# Mutating a minibinder against a JAB domain-containing protein

The target is a JAB domain-containing protein from unclassified Candidatus Aminicenantes.

Target sequence: MFVYLSDEVQQYFHSLVSCSFPENSTGLLIGHKRGTSFILENAFPGKKAFFTSPDEFWRTAQIFKQKLVGFYSLQPPATYQEKFFQPLTTGLLFLHLELSPAGKLIYHPYLIDFDRDFYLKPLNLIPAEGKK

Starting binder sequence: SKEYEKVLLELKEYLLDLIKKYLKLLKKSKNPGYREAFIIIIKQLLKVLKNLIDEFKEYKAENGGDDDEENDKIFAEIEAEFEEDKAEYEEEVN

Modelled complex:
């Protein structure tokens, strides 16, 4: 399974971390699925309630329908595990954005999946980490 | 139906407020790196807002509503403001 990251979305993420605004640390991913892969076309910052309230997330998901492919966060996966990982978010992409000590942006894409319990399945990013 | 339209309008206002926030930051900032970042972020937000307005048009067409002219006018005005501020930034760095 692959996650395709356009130049525009990469520039957006780089710009987001350069601004140093904590309230923009989490947002929604807009795009589509092709087979088992995710095609990321847009992203935008989300309200915190989108990611801590199943009802608010569902309300938002209805607007974007299949174009809502997941969410991104500068916060680690553990922050969301018990509050967000649920049947409605199964099959969505979670893109963890990590700032390295050197100031480089590292992408950790996961599929929210279920096998006996909810877990994050690591995915492959295109372009690969470190090419930019 | 009514709940769908309410959520759609709330999200539209949220996006408009975000774009206005970043336009304000773009106007006030002296840091070229931050200004470049704000321009990139606003471009993405405008794309999302445009898609949302197009979704609202489709909903209104299917449900017998009118008045996509107000949303088109609002979008055109904020896009024009962005292009003006972006042009000012580009003039300053050349």
């Amino acid at each position: 399974m692959f996650v395709y990251l356009s130049d525009e979305v990469q520039q957006y993420f780089h710009s987001l971390v350069s601004c140093s605004f904590p309230e923009n640390s989490t947002g929604l991913l807009i795009g589509h699925k092709r087979g088992t892969s995710f095609i990321l076309e847009n992203a935008f910052p989300g309200k915190k309630a989108f990611f801590t309230s199943p009802d608010e997330f569902w309300r938002t998901a209805q607007i974007f329908k299949q174009k809502l492919v997941g969410f991104y966060s500068l916060q680690p996966p553990a922050t969301y595990q018990e509050k967000f990982f649920q049947p409605l978010t199964t099959g969505l992409l979670f893109l963890h954005l990590e700032l390295s000590p050197a100031g480089k942006l590292i992408y950790h894409p996961y599929l929210i999946d279920f096998d006996r319990d909810f877990y994050l399945k690591p995915l492959n990013l295109i372009p690969a980490e470190g090419k930019k | 139906s009514k709940e769908y339209e309410k959520v759609l309008l709330e999200l539209k206002e949220y996006l408009l407020d975000l774009i206005k926030k970043y336009l304000k930051l773009l106007k006030k900032s002296k840091n070229p790196g931050y200004r470049e970042a704000f321009i990139i972020i606003i471009k993405q937000l405008l794309k999302v807002l445009k898609n949302l307005i197009d979704e609202f048009k489709e909903y209104k067409a299917e449900n017998g509503g009118d008045d996509d002219e107000e949303n088109d006018k609002i979008f055109a005005e904020i896009e024009a403001e962005f292009e003006e501020d972006k042009a000012e930034y580009e003039e300053e760095v050349n």

All structures and changes in binding described here are computed predictions, not measurements.

## Candidate 1: K47Y

Problem: Binder K47, on helix 2, only grazes target E8 and N42. What happens when tyrosine replaces it?

Solution: Predicted affinity decreases sharply, and the starting design remains the parent sequence. Y47 rests against target N42, but binder L11, L45 and V48 lose contact with target I63, F44 and N42, respectively. The lysine's positive charge near acidic target E8 may matter more than its light contact suggests.

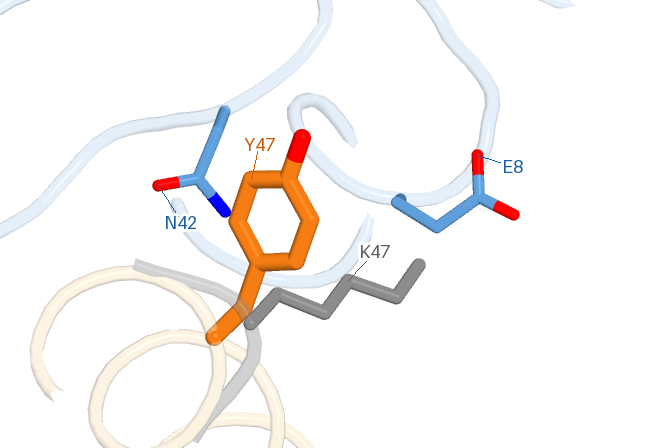
K47Y beside target E8 and N42, with the old side chain gray, the new one orange and target residues blue. Throughout, dashed lines are the polar contacts of just the one model drawn; a bond that most other predictions lack is treated as absent in the text.

## Candidate 2: L8W

Problem: On helix 1, binder L8 lies against target I63. How does tryptophan fare here?

Solution: The mutation is predicted to boost binding and joins the parent sequence. W8 still meets target I63, and its broad ring plausibly covers that hydrophobic side chain better. Elsewhere, binder N51 gains a hydrogen bond to target N42, while binder E10 comes near the like-charged target E56.

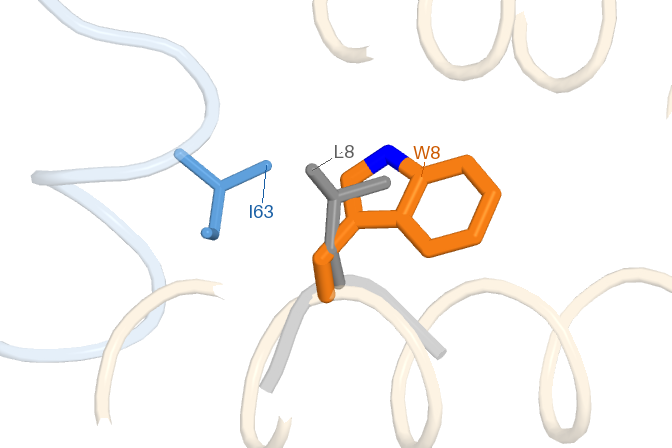
L8W next to target I63.

## Candidate 3: L11V, Y34T and N51H

Problem: Binder L11, on helix 1, contacts target I63 and F64. On helix 2, Y34 brushes target S18 and N51 hydrogen-bonds to target N42. What follows from changing all three?

Solution: Predicted affinity holds roughly steady, so the parent sequence stays. V11 keeps only target I63, T34 has no lasting contact, and H51 leans on target K67. Binder L52 now reaches target I63 and F64, perhaps compensating for the smaller valine.

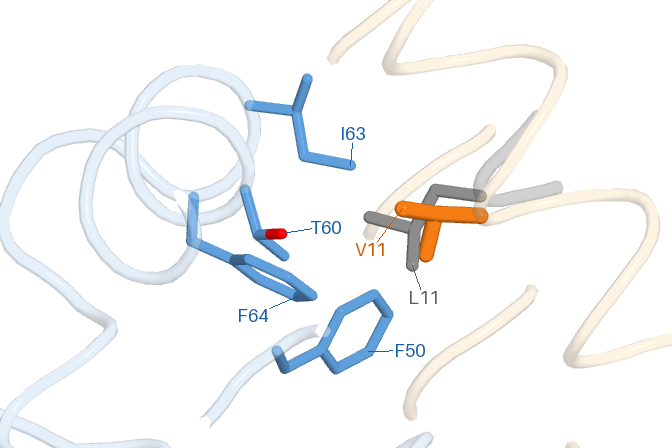
L11V among target F50, T60, I63 and F64.

## Candidate 4: V48N

Problem: Binder V48, on helix 2, sits against target N42, F44 and F64. What does a polar asparagine do here?

Solution: Little changes in predicted binding, and the candidate is set aside. N48 hydrogen-bonds to target N42 and the A43 backbone while still touching F44, but binder N51 loses its bond to target N42. The new bonds may just offset the lost contacts and the cost of burying an amide.

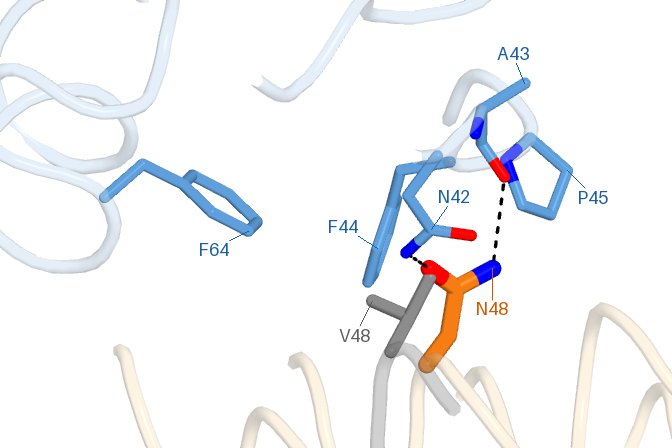
V48N with target N42, A43, F44, P45 and F64.

## Candidate 5: L18V

Problem: Binder L18, on helix 1, touches target P45. What is the effect of shortening it to valine?

Solution: Predicted affinity is essentially unchanged, and the parent sequence stands. V18 makes no steady target contact, and binder Q44 loses its hydrogen bond to target N42. The leucine's contact with the proline apparently contributes little.

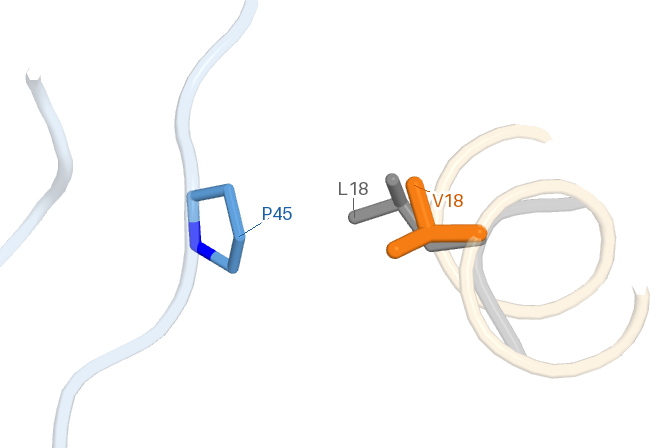
L18V near target P45.

## Candidate 6: Y4E, V7T and A37T

Problem: On binder helix 1, Y4 contacts target I63, and V7 contacts target R59 and I63. On helix 2, A37 meets target S15. How do more polar residues compare?

Solution: Together they are predicted to diminish binding, and none is kept. E4 only skims target Q62 and I63. T7 adds a hydrogen bond to target R59, and T37 adds contact with target C19. However, binder I41 loses target S15 and L16, and binder L45 loses target F44. Looser hydrophobic packing is a plausible cause, though no single mutation can be blamed.

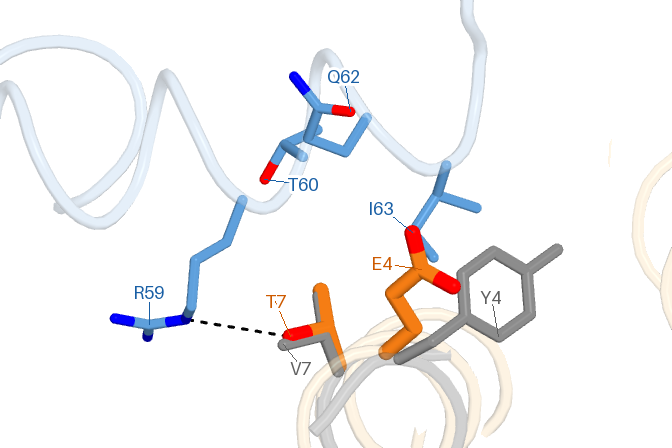
V7T and Y4E with target R59, T60, Q62 and I63.

## Candidate 7: Q44N

Problem: Binder Q44, on helix 2, lies against target Y12 and hydrogen-bonds to target N42 and the A43 backbone. What does a shorter amide do?

Solution: Predicted binding stays level, leaving the parent sequence in place. N44 preserves all those interactions, which probably explains the tie, although binder N51 loses its bond to target N42.

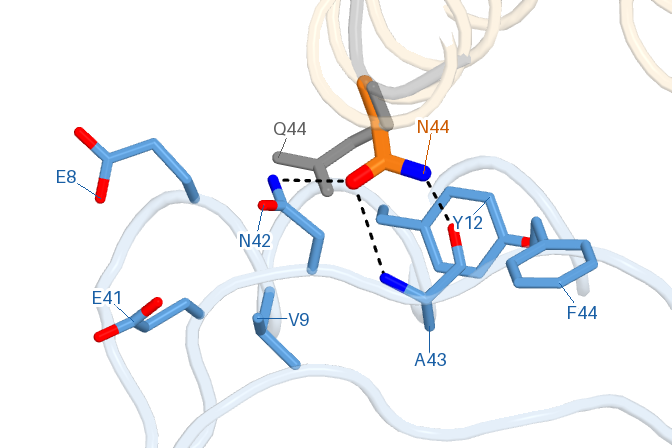
Q44N amid target residues including Y12, N42 and A43.

## Candidate 8: Y34K

Problem: Binder Y34, on helix 2, makes glancing contact with target S18. How does lysine compare?

Solution: There is no appreciable shift in predicted affinity, and the mutation is not adopted. K34 touches target S18 just as lightly, suggesting that this position contributes little.

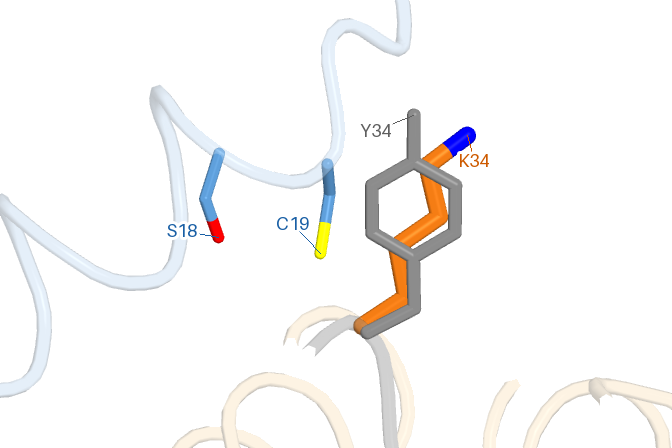
Y34K near target S18 and C19.

## Candidate 9: K47E

Problem: Binder K47 lightly touches target E8 and N42 from helix 2. What does reversing its charge do?

Solution: The reversal is predicted to diminish binding greatly, so lysine stays. E47 finds no stable partner, binder L11 loses target F64, and binder Y14 loses target F44. Repulsion from target E8 may unsettle the interface. Since neutral tyrosine also fares badly, losing the positive charge is the likely common cause.

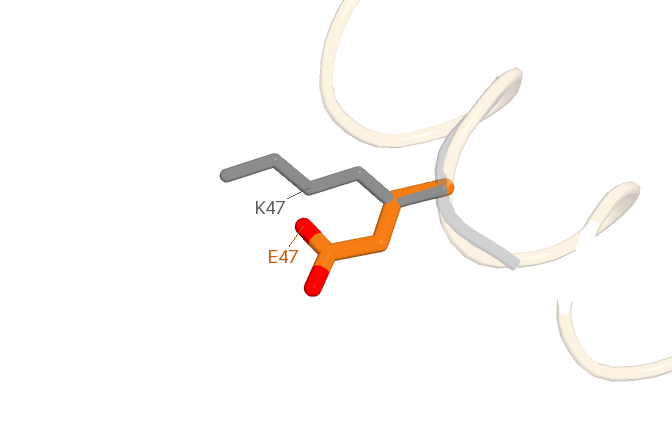
K47E with the old binder overlaid on the new pose and no target residue close enough to draw.

## Candidate 10: E3M, L15I and Y22R

Problem: Along binder helix 1, E3 forms a salt bridge with target R59, L15 contacts target F44, and Y22 hydrogen-bonds to target N24. What comes of mutating them together?

Solution: Predicted affinity decreases steeply, and the parent sequence is retained. M3 scarcely reaches target R59, while I15 and R22 keep their predecessors' partners. Binder K21 loses its salt bridge to target E23, and binder F38 loses target F21. The missing charge pairs and aromatic contact could explain the drop, but the mutations' effects cannot be separated.

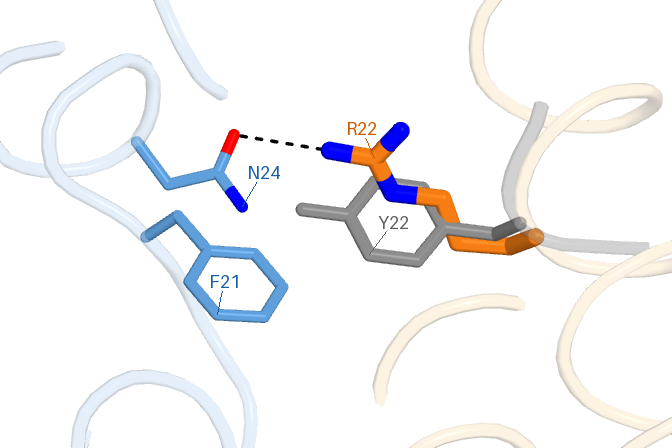
Y22R beside target F21 and N24.

## Candidate 11: F38Y, Q44H and V48N

Problem: On binder helix 2, F38 contacts target C19 and F21, Q44 engages target Y12, N42 and A43, and V48 touches target N42, F44 and F64. How does this combination fare?

Solution: Predicted affinity increases, and all three mutations join L8W in the parent sequence. Y38 keeps target C19. H44 nestles against target E8, Y12 and A43, hydrogen-bonding to E8 and the A43 backbone. N48 bonds to target N42 and the same backbone while touching F44. Binder L11, L15 and L18 gain contacts, whereas Y14 loses some.

The polar network around target E8 and A43 may be responsible, since exposed strand backbone offers good hydrogen-bond partners. V48N alone is neutral, so the gain seems to need at least one of its companions.

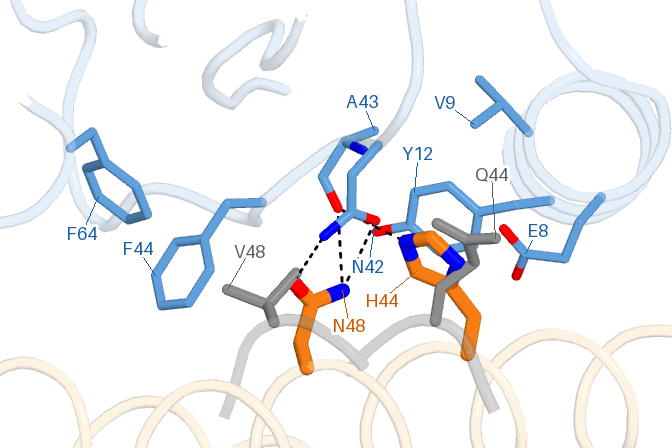
Q44H and V48N with target residues including E8, Y12, N42, A43 and F44.

## Candidate 12: K6Y, H44L and K47Y

Problem: Binder K6, on helix 1, sits near the like-charged target R59. On helix 2, H44 engages target E8, Y12 and A43, and K47 now forms a salt bridge with target E8. What do more hydrophobic residues do?

Solution: They are predicted to diminish binding severely and are discarded. Y6 has no steady contact, L44 touches only target Y12, and Y47 rests on target N42. Removing the polar partners of target E8 probably hurts, in line with K47Y alone, though each mutation's share is unknown.

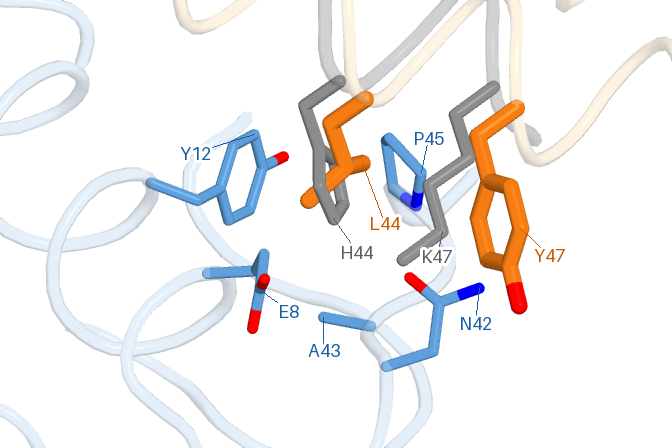
H44L and K47Y with target E8, Y12, N42, A43 and P45.

## Candidate 13: K47R

Problem: Binder K47, on helix 2, pairs with the charge of target E8. What happens with arginine?

Solution: Predicted affinity is about the same, and the parent sequence keeps lysine. R47 maintains the salt bridge, lies against target E8 and adds a hydrogen bond to the target E41 backbone. Set beside the tyrosine and glutamate results, this suggests that positive charge is what counts.

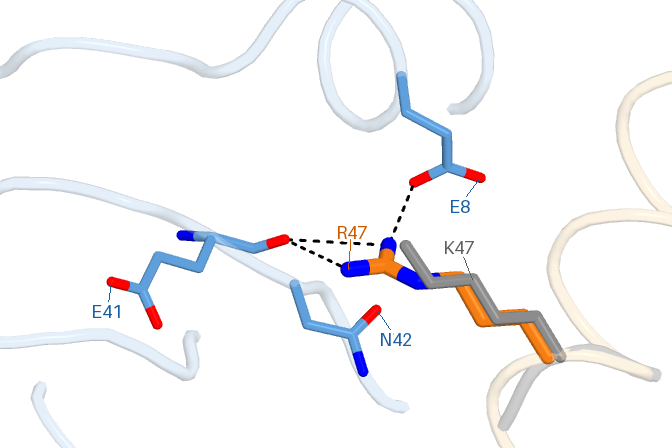
K47R with target E8, E41 and N42.

## Candidate 14: E5Q

Problem: Binder E5, on helix 1, has no persistent target contact. Does neutralizing it matter?

Solution: Predicted binding hardly moves, so glutamate remains. Q5 also lacks a target partner, which likely makes the charge here unimportant.

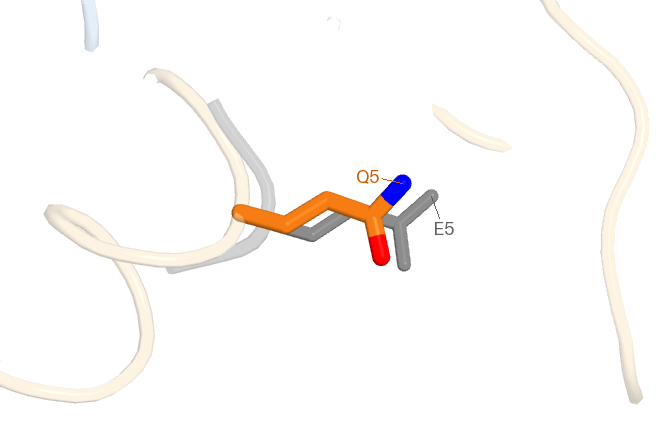
E5Q, with no target residue near enough to show.

## Candidate 15: L18M

Problem: Binder L18, on helix 1, now touches target N24 and P45. How does flexible methionine compare?

Solution: The two are comparable in predicted affinity, and leucine stays. M18 keeps target N24 and trades P45 for F21. Along with the valine result, this points to a tolerant position.

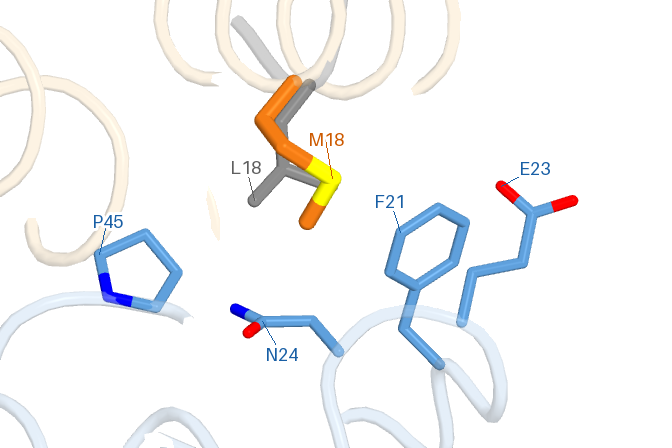
L18M among target F21, E23, N24 and P45.

## Candidate 16: L25F, Y34R and Y38F

Problem: Binder L25, on helix 1, contacts target F21, while Y34 and Y38, on helix 2, contact target C19. What results from replacing all three?

Solution: Predicted binding is much as before, and the parent sequence carries on. F25 stays against target F21, R34 only brushes target C19 and F21, and F38 contacts both. The hydroxyl of binder Y38 thus seems dispensable, unless the other mutations mask its loss.

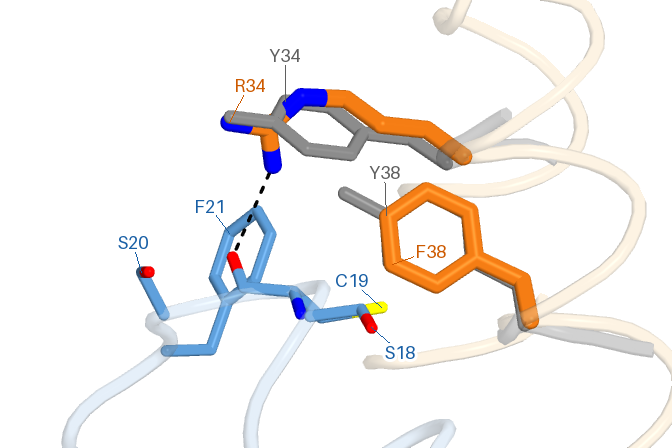
Y34R and Y38F beside target S18, C19, S20 and F21.

## Candidate 17: E3Q, Y4E and E55R

Problem: On binder helix 1, E3 forms a salt bridge with target R59 and Y4 contacts target I63. On helix 2, E55 grazes that same isoleucine. What does rearranging the charges do?

Solution: No clear change in predicted affinity results, and none of the mutations is kept. Q3 loses the salt bridge and E4 only skims target Q62 and I63. R55 hydrogen-bonds to the target I63 backbone, and binder A37 gains target C19. Either these gains compensate, or the lost contacts matter little.

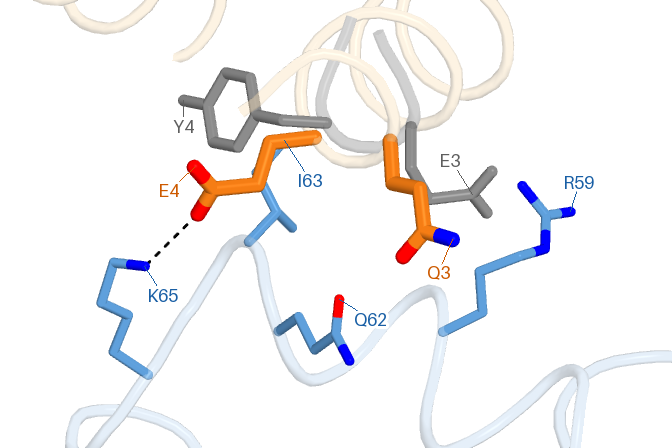
Y4E and E3Q with target R59, Q62, I63 and K65.

## The final design: L8W, F38Y, Q44H and V48N

Candidate 11 is the best overall. Its interface is modelled with confidence, and its predicted binding is far stronger than the starting design's.

Final binder sequence: SKEYEKVWLELKEYLLDLIKKYLKLLKKSKNPGYREAYIIIIKHLLKNLKNLIDEFKEYKAENGGDDDEENDKIFAEIEAEFEEDKAEYEEEVN

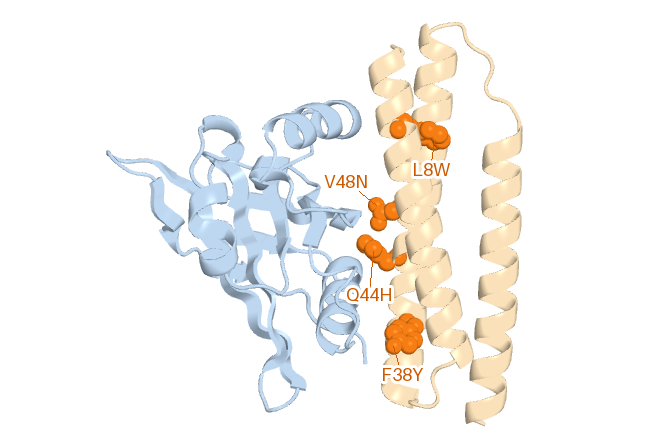
The final complex, with the target pale blue, the binder pale orange and side chains that differ from the start as orange spheres.

## What this target wants from a binder

The predictions most clearly favor a positive side chain, lysine or arginine, at binder position 47 near target E8. Nearby, they favor hydrogen-bonding residues at 44 and 48 that engage target E8, N42 and the A43 backbone. Histidine and asparagine do best there, although their gain appears in combination with F38Y.

The models also favor hydrophobic cover for target F44, I63 and F64, supplied by binder V7, L11 and L15. Tryptophan is preferred to leucine at position 8, though it is not among the final model's steady contacts. Binder I40 and I41, never mutated, cover the target helix around Y12 and S15, and an aromatic residue at 38 meets target C19. Binder positions 5, 18 and 34 tolerate the substitutions tried.

The predictions argue against tyrosine or glutamate at binder position 47 and, less specifically, against combinations that loosen hydrophobic packing or break the salt bridges to target E23 and R59 together. An added hydrogen bond alone does not guarantee higher predicted affinity.